# Reshaping a minibinder against CutA, one design at a time

The binder covered a mostly helical surface of CutA, a bacterial divalent-cation tolerance protein. There, methionine, leucine and isoleucine side chains formed a hydrophobic patch bordered by positively charged lysines and arginines.

Target sequence: MILIYTICRNKSEAEKIAAMLLKLRLIACANWWPMESIYRWKNKITTGQETVMILKTRENYYKRIESIIKKIHSDEVPCILKIKVNGVQSKYLEWLRKETRVV

Starting binder, a 73-residue miniprotein: SRFERRAEGARRAIEVLRERDSEPARLLASMLKDAVKNGDAEELERALGILRNYAVITGDKEIYSQAMEIARQ

Computed backbone of the complex, before any changes:
Amino acid sequence: MILIYTICRNKSEAEKIAAMLLKLRLIACANWWPMESIYRWKNKITTGQETVMILKTRENYYKRIESIIKKIHSDEVPCILKIKVNGVQSKYLEWLRKETRVV
Amino acid sequence: SRFERRAEGARRAIEVLRERDSEPARLLASMLKDAVKNGDAEELERALGILRNYAVITGDKEIYSQAMEIARQ
Repeated sequence: MILIYTICRNKSEAEKIAAMLLKLRLIACANWWPMESIYRWKNKITTGQETVMILKTRENYYKRIESIIKKIHSDEVPCILKIKVNGVQSKYLEWLRKETRVV
Repeated sequence: SRFERRAEGARRAIEVLRERDSEPARLLASMLKDAVKNGDAEELERALGILRNYAVITGDKEIYSQAMEIARQ
């Protein structure tokens, strides 16, 4: 399995992305929370409040999920990171596979 | 070419998806349209994978048939 780390403009954007991915069985669940960010953008140090989201899914779904996030996300260059998970409780993995199975 | 045959099938799928008038169908139609416009075979392959997910989950036999026909190209 993998985690996908992405940063949304706000809670509403995170909910829209998560809902679409769940409807398509591309993720087993999503978690999001408010965060504060600091970063360099167009040669300026910028601060702001955003919503970070973690998606739990199958590794082979990464490119499909990336494509959907890019379509919905308000940013032209959204932060989308793949994080490989080296160990998972076996019953949790079974549940994840069941919820993302498309036959 | 294989891309052109798949793109033709994708254009047919777009017309059917527009008739479904749902949020997932509109997203998929947009993704297929962009992949065809960009001429990007990998982008098209990803969108076709999502189309198959959609068809199975919704039980849409017409879309499923189209997705499988495109996959055979």

All structures and outcomes here came from computer prediction, and none was tested experimentally.

Two binder helices made the interface. Helix 2 laid L27 and M31 against the target's M20, S67, I68 and K71, with E23 and D34 forming salt bridges on either side. Helix 3 ran from R46, beside target K63, to I57, beside target L24 and R25. Every change was made in the binder, and each design was compared with the reference, the best design up to that point.

## D to W at position 34

Changing D to W at position 34 made predicted binding much weaker, and the starting design remained the reference. D34, in helix 2, had formed a salt bridge with target K71. The new design had no reliable pose, so its contacts could not be read, but trading a small anion for a bulky neutral ring plausibly cost that pairing.

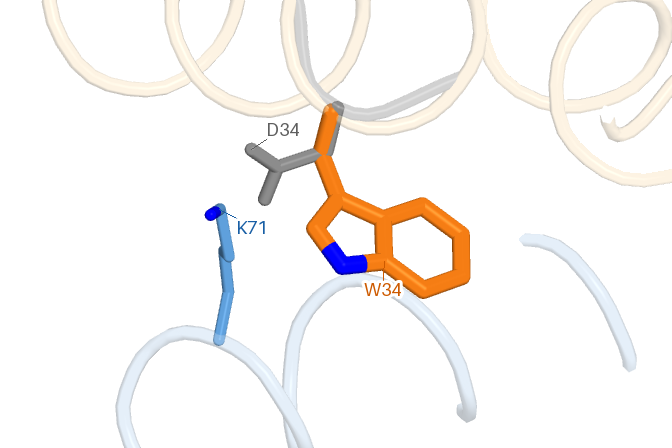
D to W at position 34, overlaid on the reference pose near target K71, with the old side chain gray, the new one orange and target residues blue. In every panel, a dashed line is a polar contact in that particular model; the text counts only contacts that most of the models share.

## R to T at position 46

R to T at position 46, in helix 3, was predicted to stabilize the complex greatly. Arginine had rested on target K63 and hydrogen-bonded to S67. Threonine gave up that bond but packed against both K63 and R64, while binder N53 gained a hydrogen bond to target R64. Removing a positive charge from this positive neighborhood probably helped. This design became the reference.

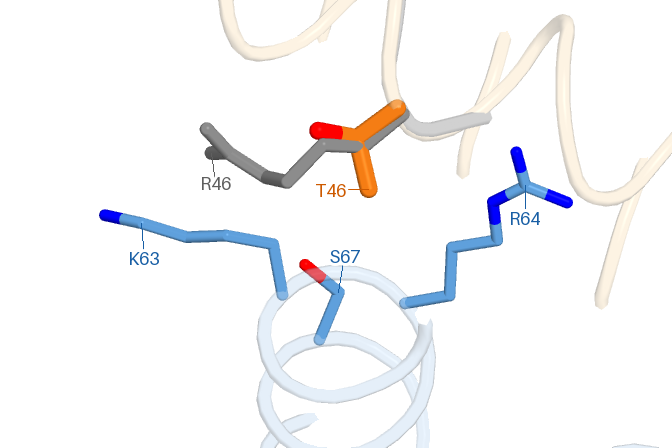
R to T at position 46, with target K63, R64 and S67.

## N to Q at position 53

With N changed to Q at position 53, predicted binding was stronger. Asparagine, in helix 3, had hydrogen-bonded to target R64 and the backbone of L24, and touched V102. Glutamine kept all of this, adding a hydrogen bond to the target's R25 backbone and packing against L26. Its extra methylene apparently carried the amide farther into the target's loop. Q53 joined T46 in the reference.

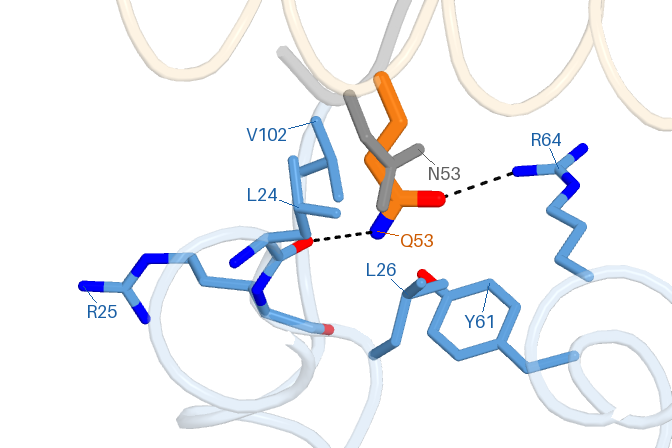
N to Q at position 53, with target L24, R25, L26, Y61, R64 and V102.

## A to I at position 47 and T to N at position 58

Together, A to I at position 47 and T to N at position 58 were predicted to stabilize the complex. Neither helix 3 position touched the target consistently, before or after. Elsewhere, binder L27 reached target I72, and binder E43 gained a hydrogen bond to target S67. The helices may have settled differently, but neither change could be credited alone. Both were carried forward.

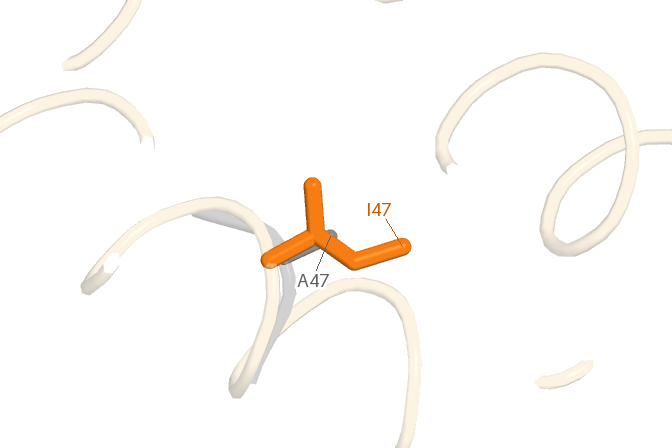
A to I at position 47, with no target residue near enough to draw.

## I to Q at position 57

Predicted binding was weaker after I to Q at position 57, which was not kept. Isoleucine had lain against target L24, R25 and V102. Glutamine hydrogen-bonded to R25 and packed there, but left the hydrophobic partners, and binder Q53 lost its bonds to the target backbone while gaining contact with Y61. The new hydrogen bond seemed poor compensation.

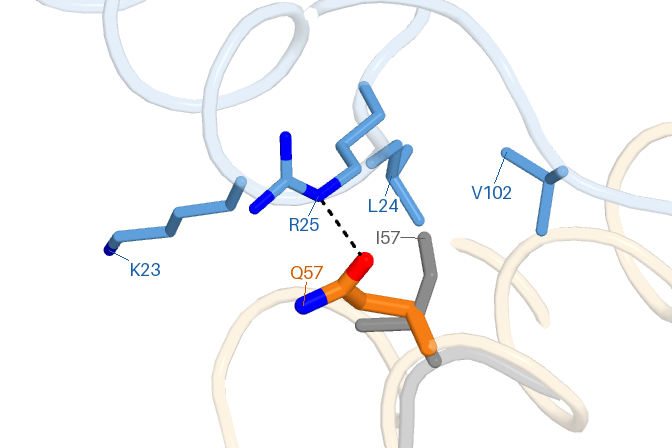
I to Q at position 57, with target K23, L24, R25 and V102.

## Y to E at position 54

Y to E at position 54 was predicted to destabilize the complex severely and was dropped. Both side chains touched target L24 from helix 3, and binder I50 now touched it too, so lost contacts did not explain the result. A carboxylate probably made a poorer cover for leucine than an aromatic ring did.

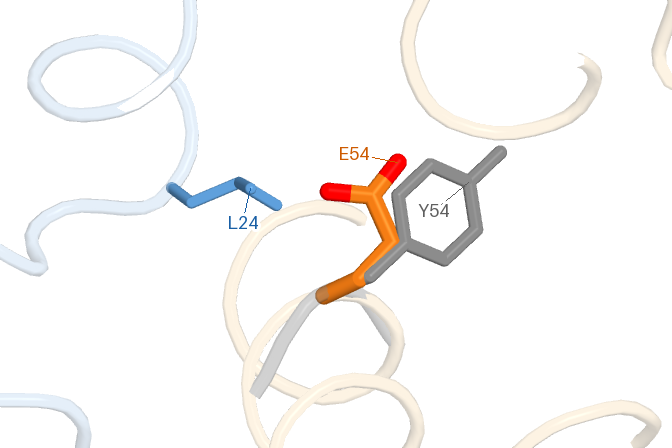
Y to E at position 54, with target L24.

## E to D at position 42

Changing E to D at position 42 left predicted binding about the same. This helix 3 position made no lasting target contact with either residue, and the shorter side chain preserved the charge. The reference kept E42.

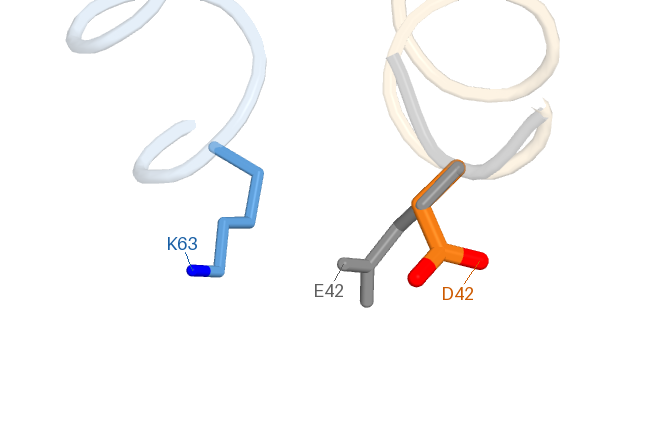
E to D at position 42, with target K63.

## L to Q at position 27

L to Q at position 27 gave weaker predicted binding and was set aside. Leucine had nestled among target M20, I68, K71 and I72, whereas glutamine touched only M20. Binder E23 also lost its salt bridge to target K23, binder P24 left target M20, and binder Q53 lost its bond to the target's R25 backbone. A polar group in this hydrophobic patch appeared to unsettle its surroundings.

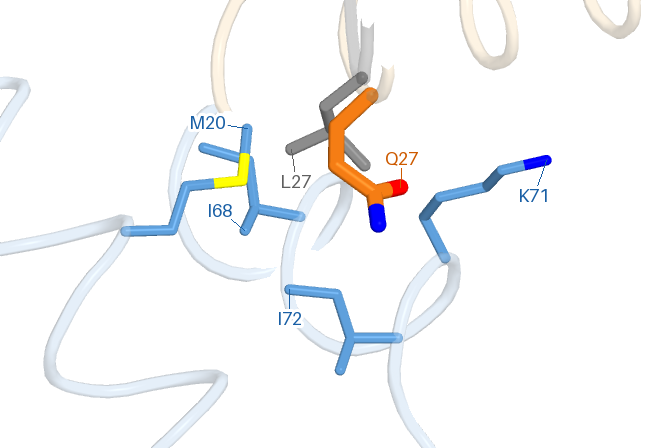
L to Q at position 27, with target M20, I68, K71 and I72.

## E to N at position 23 and M to L at position 31

Combining E to N at position 23 with M to L at position 31 made predicted binding far weaker. Glutamate had packed on target M20 and paired with K23, but neutral asparagine only grazed M20. Methionine had spanned target S67, I68 and K71, while leucine reached only K71. Either loss could have mattered, and neither change was kept.

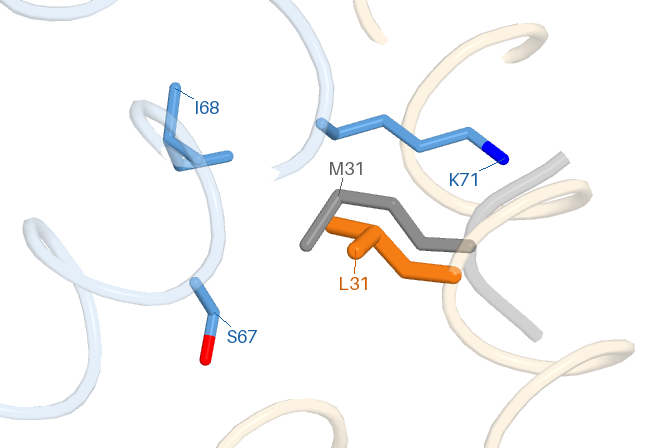
M to L at position 31, with target S67, I68 and K71.

## I to F at position 57

I to F at position 57 was predicted to be strongly destabilizing, leaving the reference unchanged. Phenylalanine kept isoleucine's contact with target R25 but lost L24 and V102, and binder Q53 traded target L26 for Y61. Hydrophobicity alone was evidently insufficient, perhaps because a broad, rigid ring fitted poorly here.

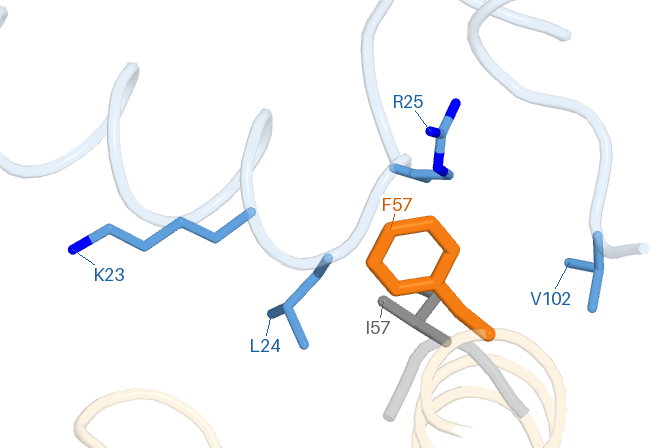
I to F at position 57, with target K23, L24, R25 and V102.

## L to K at position 27 and M to A at position 31

Predicted binding was much weaker with L to K at position 27 and M to A at position 31, and both were discarded. No dependable pose emerged. The original residues had jointly covered target I68 and K71. Lysine brought a like charge toward K71 and alanine removed most of a side chain, but this design could not separate their effects.

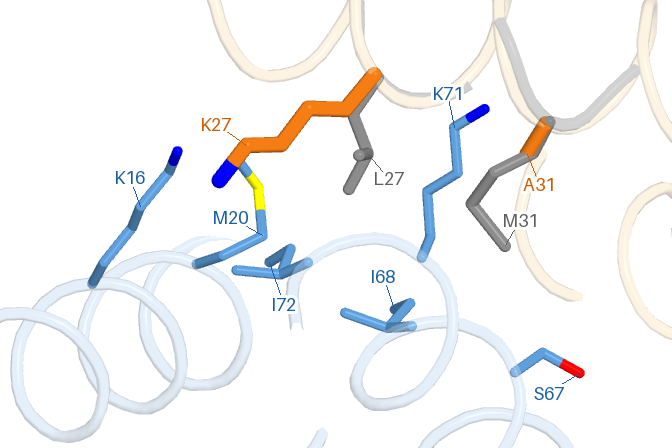
L to K at position 27 and M to A at position 31, overlaid on the reference pose, with target K16, M20, S67, I68, K71 and I72.

## M to Y at position 31

For M to Y at position 31, the prediction was a large destabilization, so methionine stayed. Tyrosine still packed against target S67 and I68 and added a hydrogen bond to S67. However, it lost target K71, and binder E43 lost its own bond to S67. Flexible methionine probably followed this surface better.

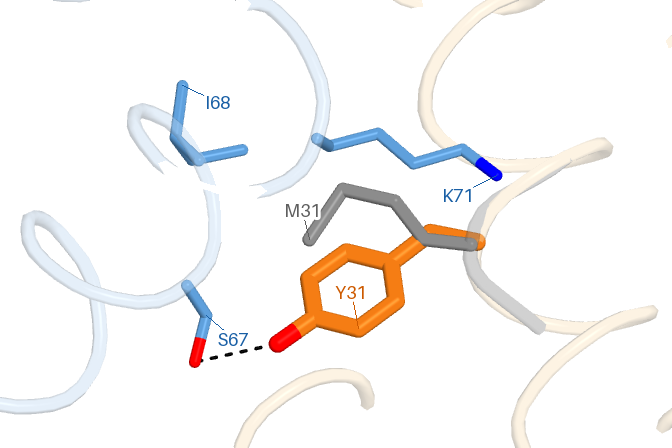
M to Y at position 31, with target S67, I68 and K71.

## L to E at position 27 and I to F at position 57

L to E at position 27, paired with I to F at position 57, gave far weaker predicted binding and was not adopted. Glutamate retained target M20 and K71 but lost I68 and I72, while phenylalanine again touched only R25. Since F57 alone had already been very unfavorable, glutamate's share was uncertain.

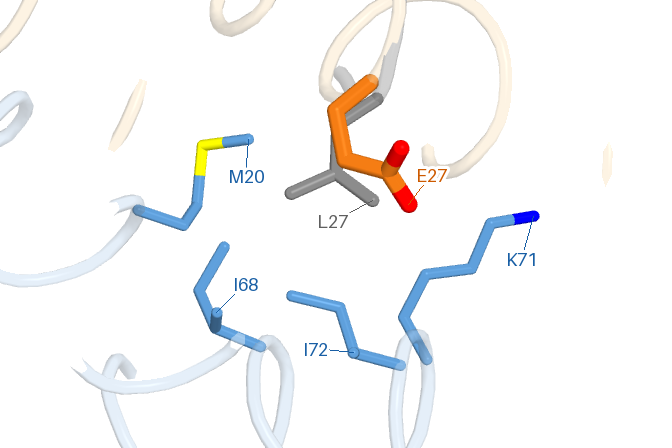
L to E at position 27, with target M20, I68, K71 and I72.

## L to D at position 27 and T to V at position 46

The pair of L to D at position 27 and T to V at position 46 was predicted to destabilize the complex greatly. No trustworthy pose remained. Aspartate put a short, charged side chain where leucine had covered the hydrophobic patch, and valine removed a hydroxyl near target K63 and R64. Aspartate seemed the likelier cause, though neither was tried alone. The reference kept L27 and T46.

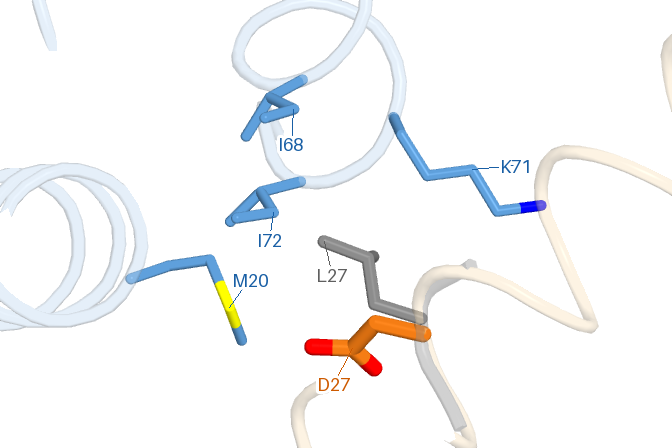
L to D at position 27, with target M20, I68, K71 and I72.

## P to N at position 24

After P to N at position 24, predicted binding was much weaker. Proline, in helix 2, had sat against target M20. Asparagine merely brushed target M20, K23 and L24, and binder E23 lost its salt bridge. Binder R52 no longer lay close to the like-charged target R64, but any relief was evidently too small. Proline, which may have supplied both packing and rigidity, was retained.

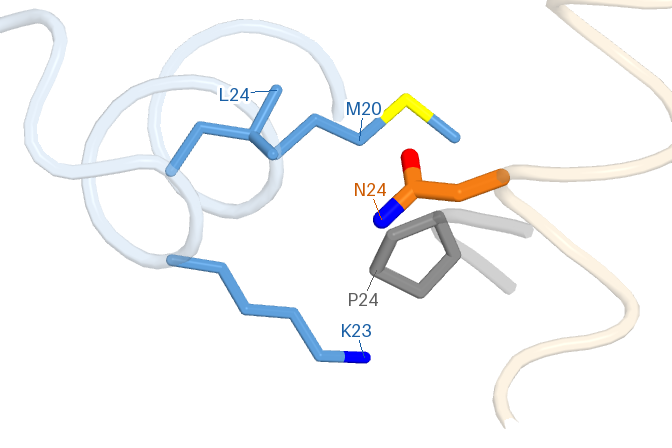
P to N at position 24, with target M20, K23 and L24.

## Y to P at position 54

Y to P at position 54 was predicted to destabilize the complex markedly and was not carried forward. Proline still touched target L24, but neighboring binder Q53 lost its hydrogen bonds to the target backbone. Proline lacks a backbone NH and may have distorted helix 3, besides removing the aromatic ring.

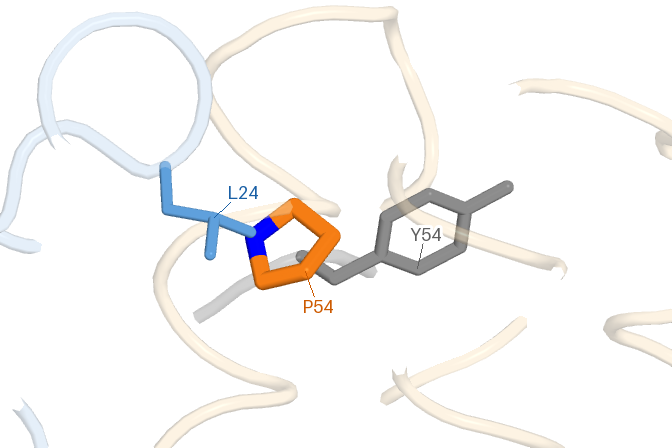
Y to P at position 54, with target L24.

## E to K at position 43 and I to M at position 57

With E to K at position 43 and I to M at position 57, predicted binding became far weaker, and the reference stood. Methionine preserved isoleucine's contacts with target L24, R25 and V102, whereas lysine lost glutamate's hydrogen bond to target S67. Charge reversal near a positive surface was a plausible cause, but was not isolated.

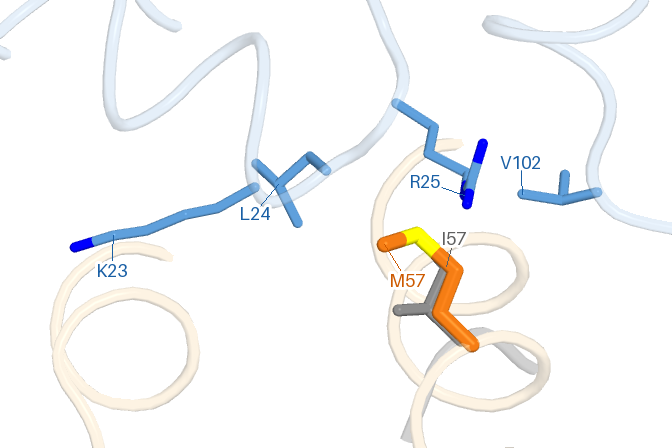
I to M at position 57, with target K23, L24, R25 and V102.

## I to L at position 57

I to L at position 57 made no clear difference to predicted binding. Leucine packed against target L24, R25 and V102 just as isoleucine had, suggesting that a branched aliphatic side chain of this size sufficed. The reference kept I57.

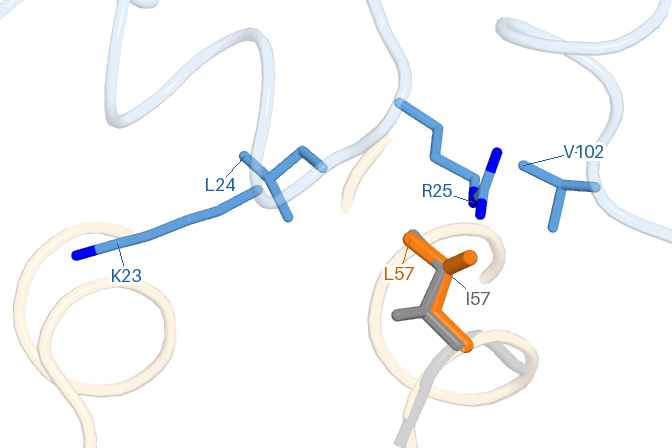
I to L at position 57, with target K23, L24, R25 and V102.

## L to K at position 27

On its own, L to K at position 27 made predicted binding much weaker and was rejected. Lysine touched target M20 and K71 but lost I68 and I72. Binder E23 lost its salt bridge, and binder P24 its packing. As with glutamine, poorer hydrophobic coverage was a likely cause, perhaps worsened here by repulsion from target K71.

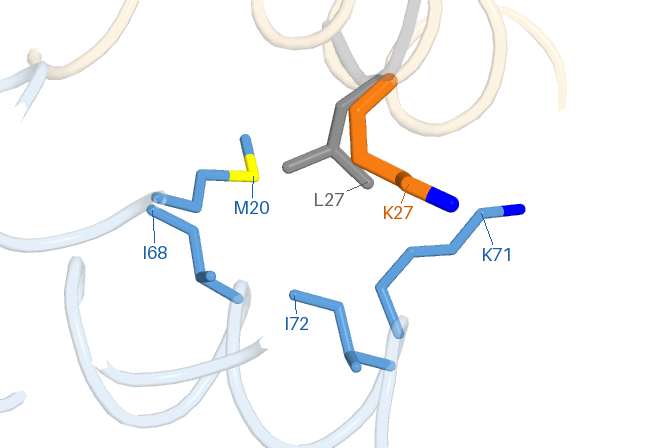
L to K at position 27, with target M20, I68, K71 and I72.

## The resulting design

The best design combined R to T at position 46, N to Q at position 53, A to I at position 47 and T to N at position 58. Its predicted binding was much stronger than the starting design's, and its interface was modelled with confidence.

Final sequence: SRFERRAEGARRAIEVLRERDSEPARLLASMLKDAVKNGDAEELETILGILRQYAVINGDKEIYSQAMEIARQ

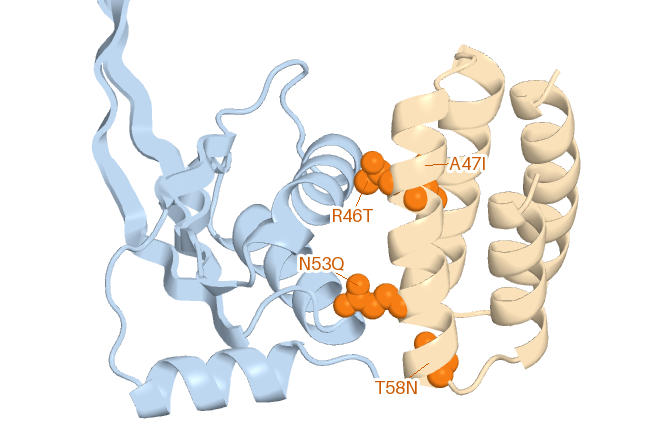
The whole final complex, with the target pale blue, the binder pale orange and the side chains that differ from the start as orange spheres.

## What CutA wants from a binder

On binder helix 2, the predictions favored leucine at position 27 and methionine at 31 over the hydrophobic patch around target I68, with proline at 24 against target M20. Acidic residues at binder positions 23 and 34 paired with target K23 and K71, although only position 34 was changed alone.

On helix 3, they favored threonine over arginine at position 46, glutamine at 53 to reach the target's loop backbone, tyrosine at 54 over target L24, and isoleucine or leucine at 57. The pair I47 and N58 appeared to help indirectly.

The predictions argued against polar or charged residues at binder positions 27 and 57, aromatic rings at 31, 34 and 57, and glutamate or proline at 54. Positive charge facing the target's lysines and arginines also looked unfavorable. A new hydrogen bond was favored when it added to existing packing, as with Q53, and disfavored when packing was lost along the way, as with Q57 and Y31.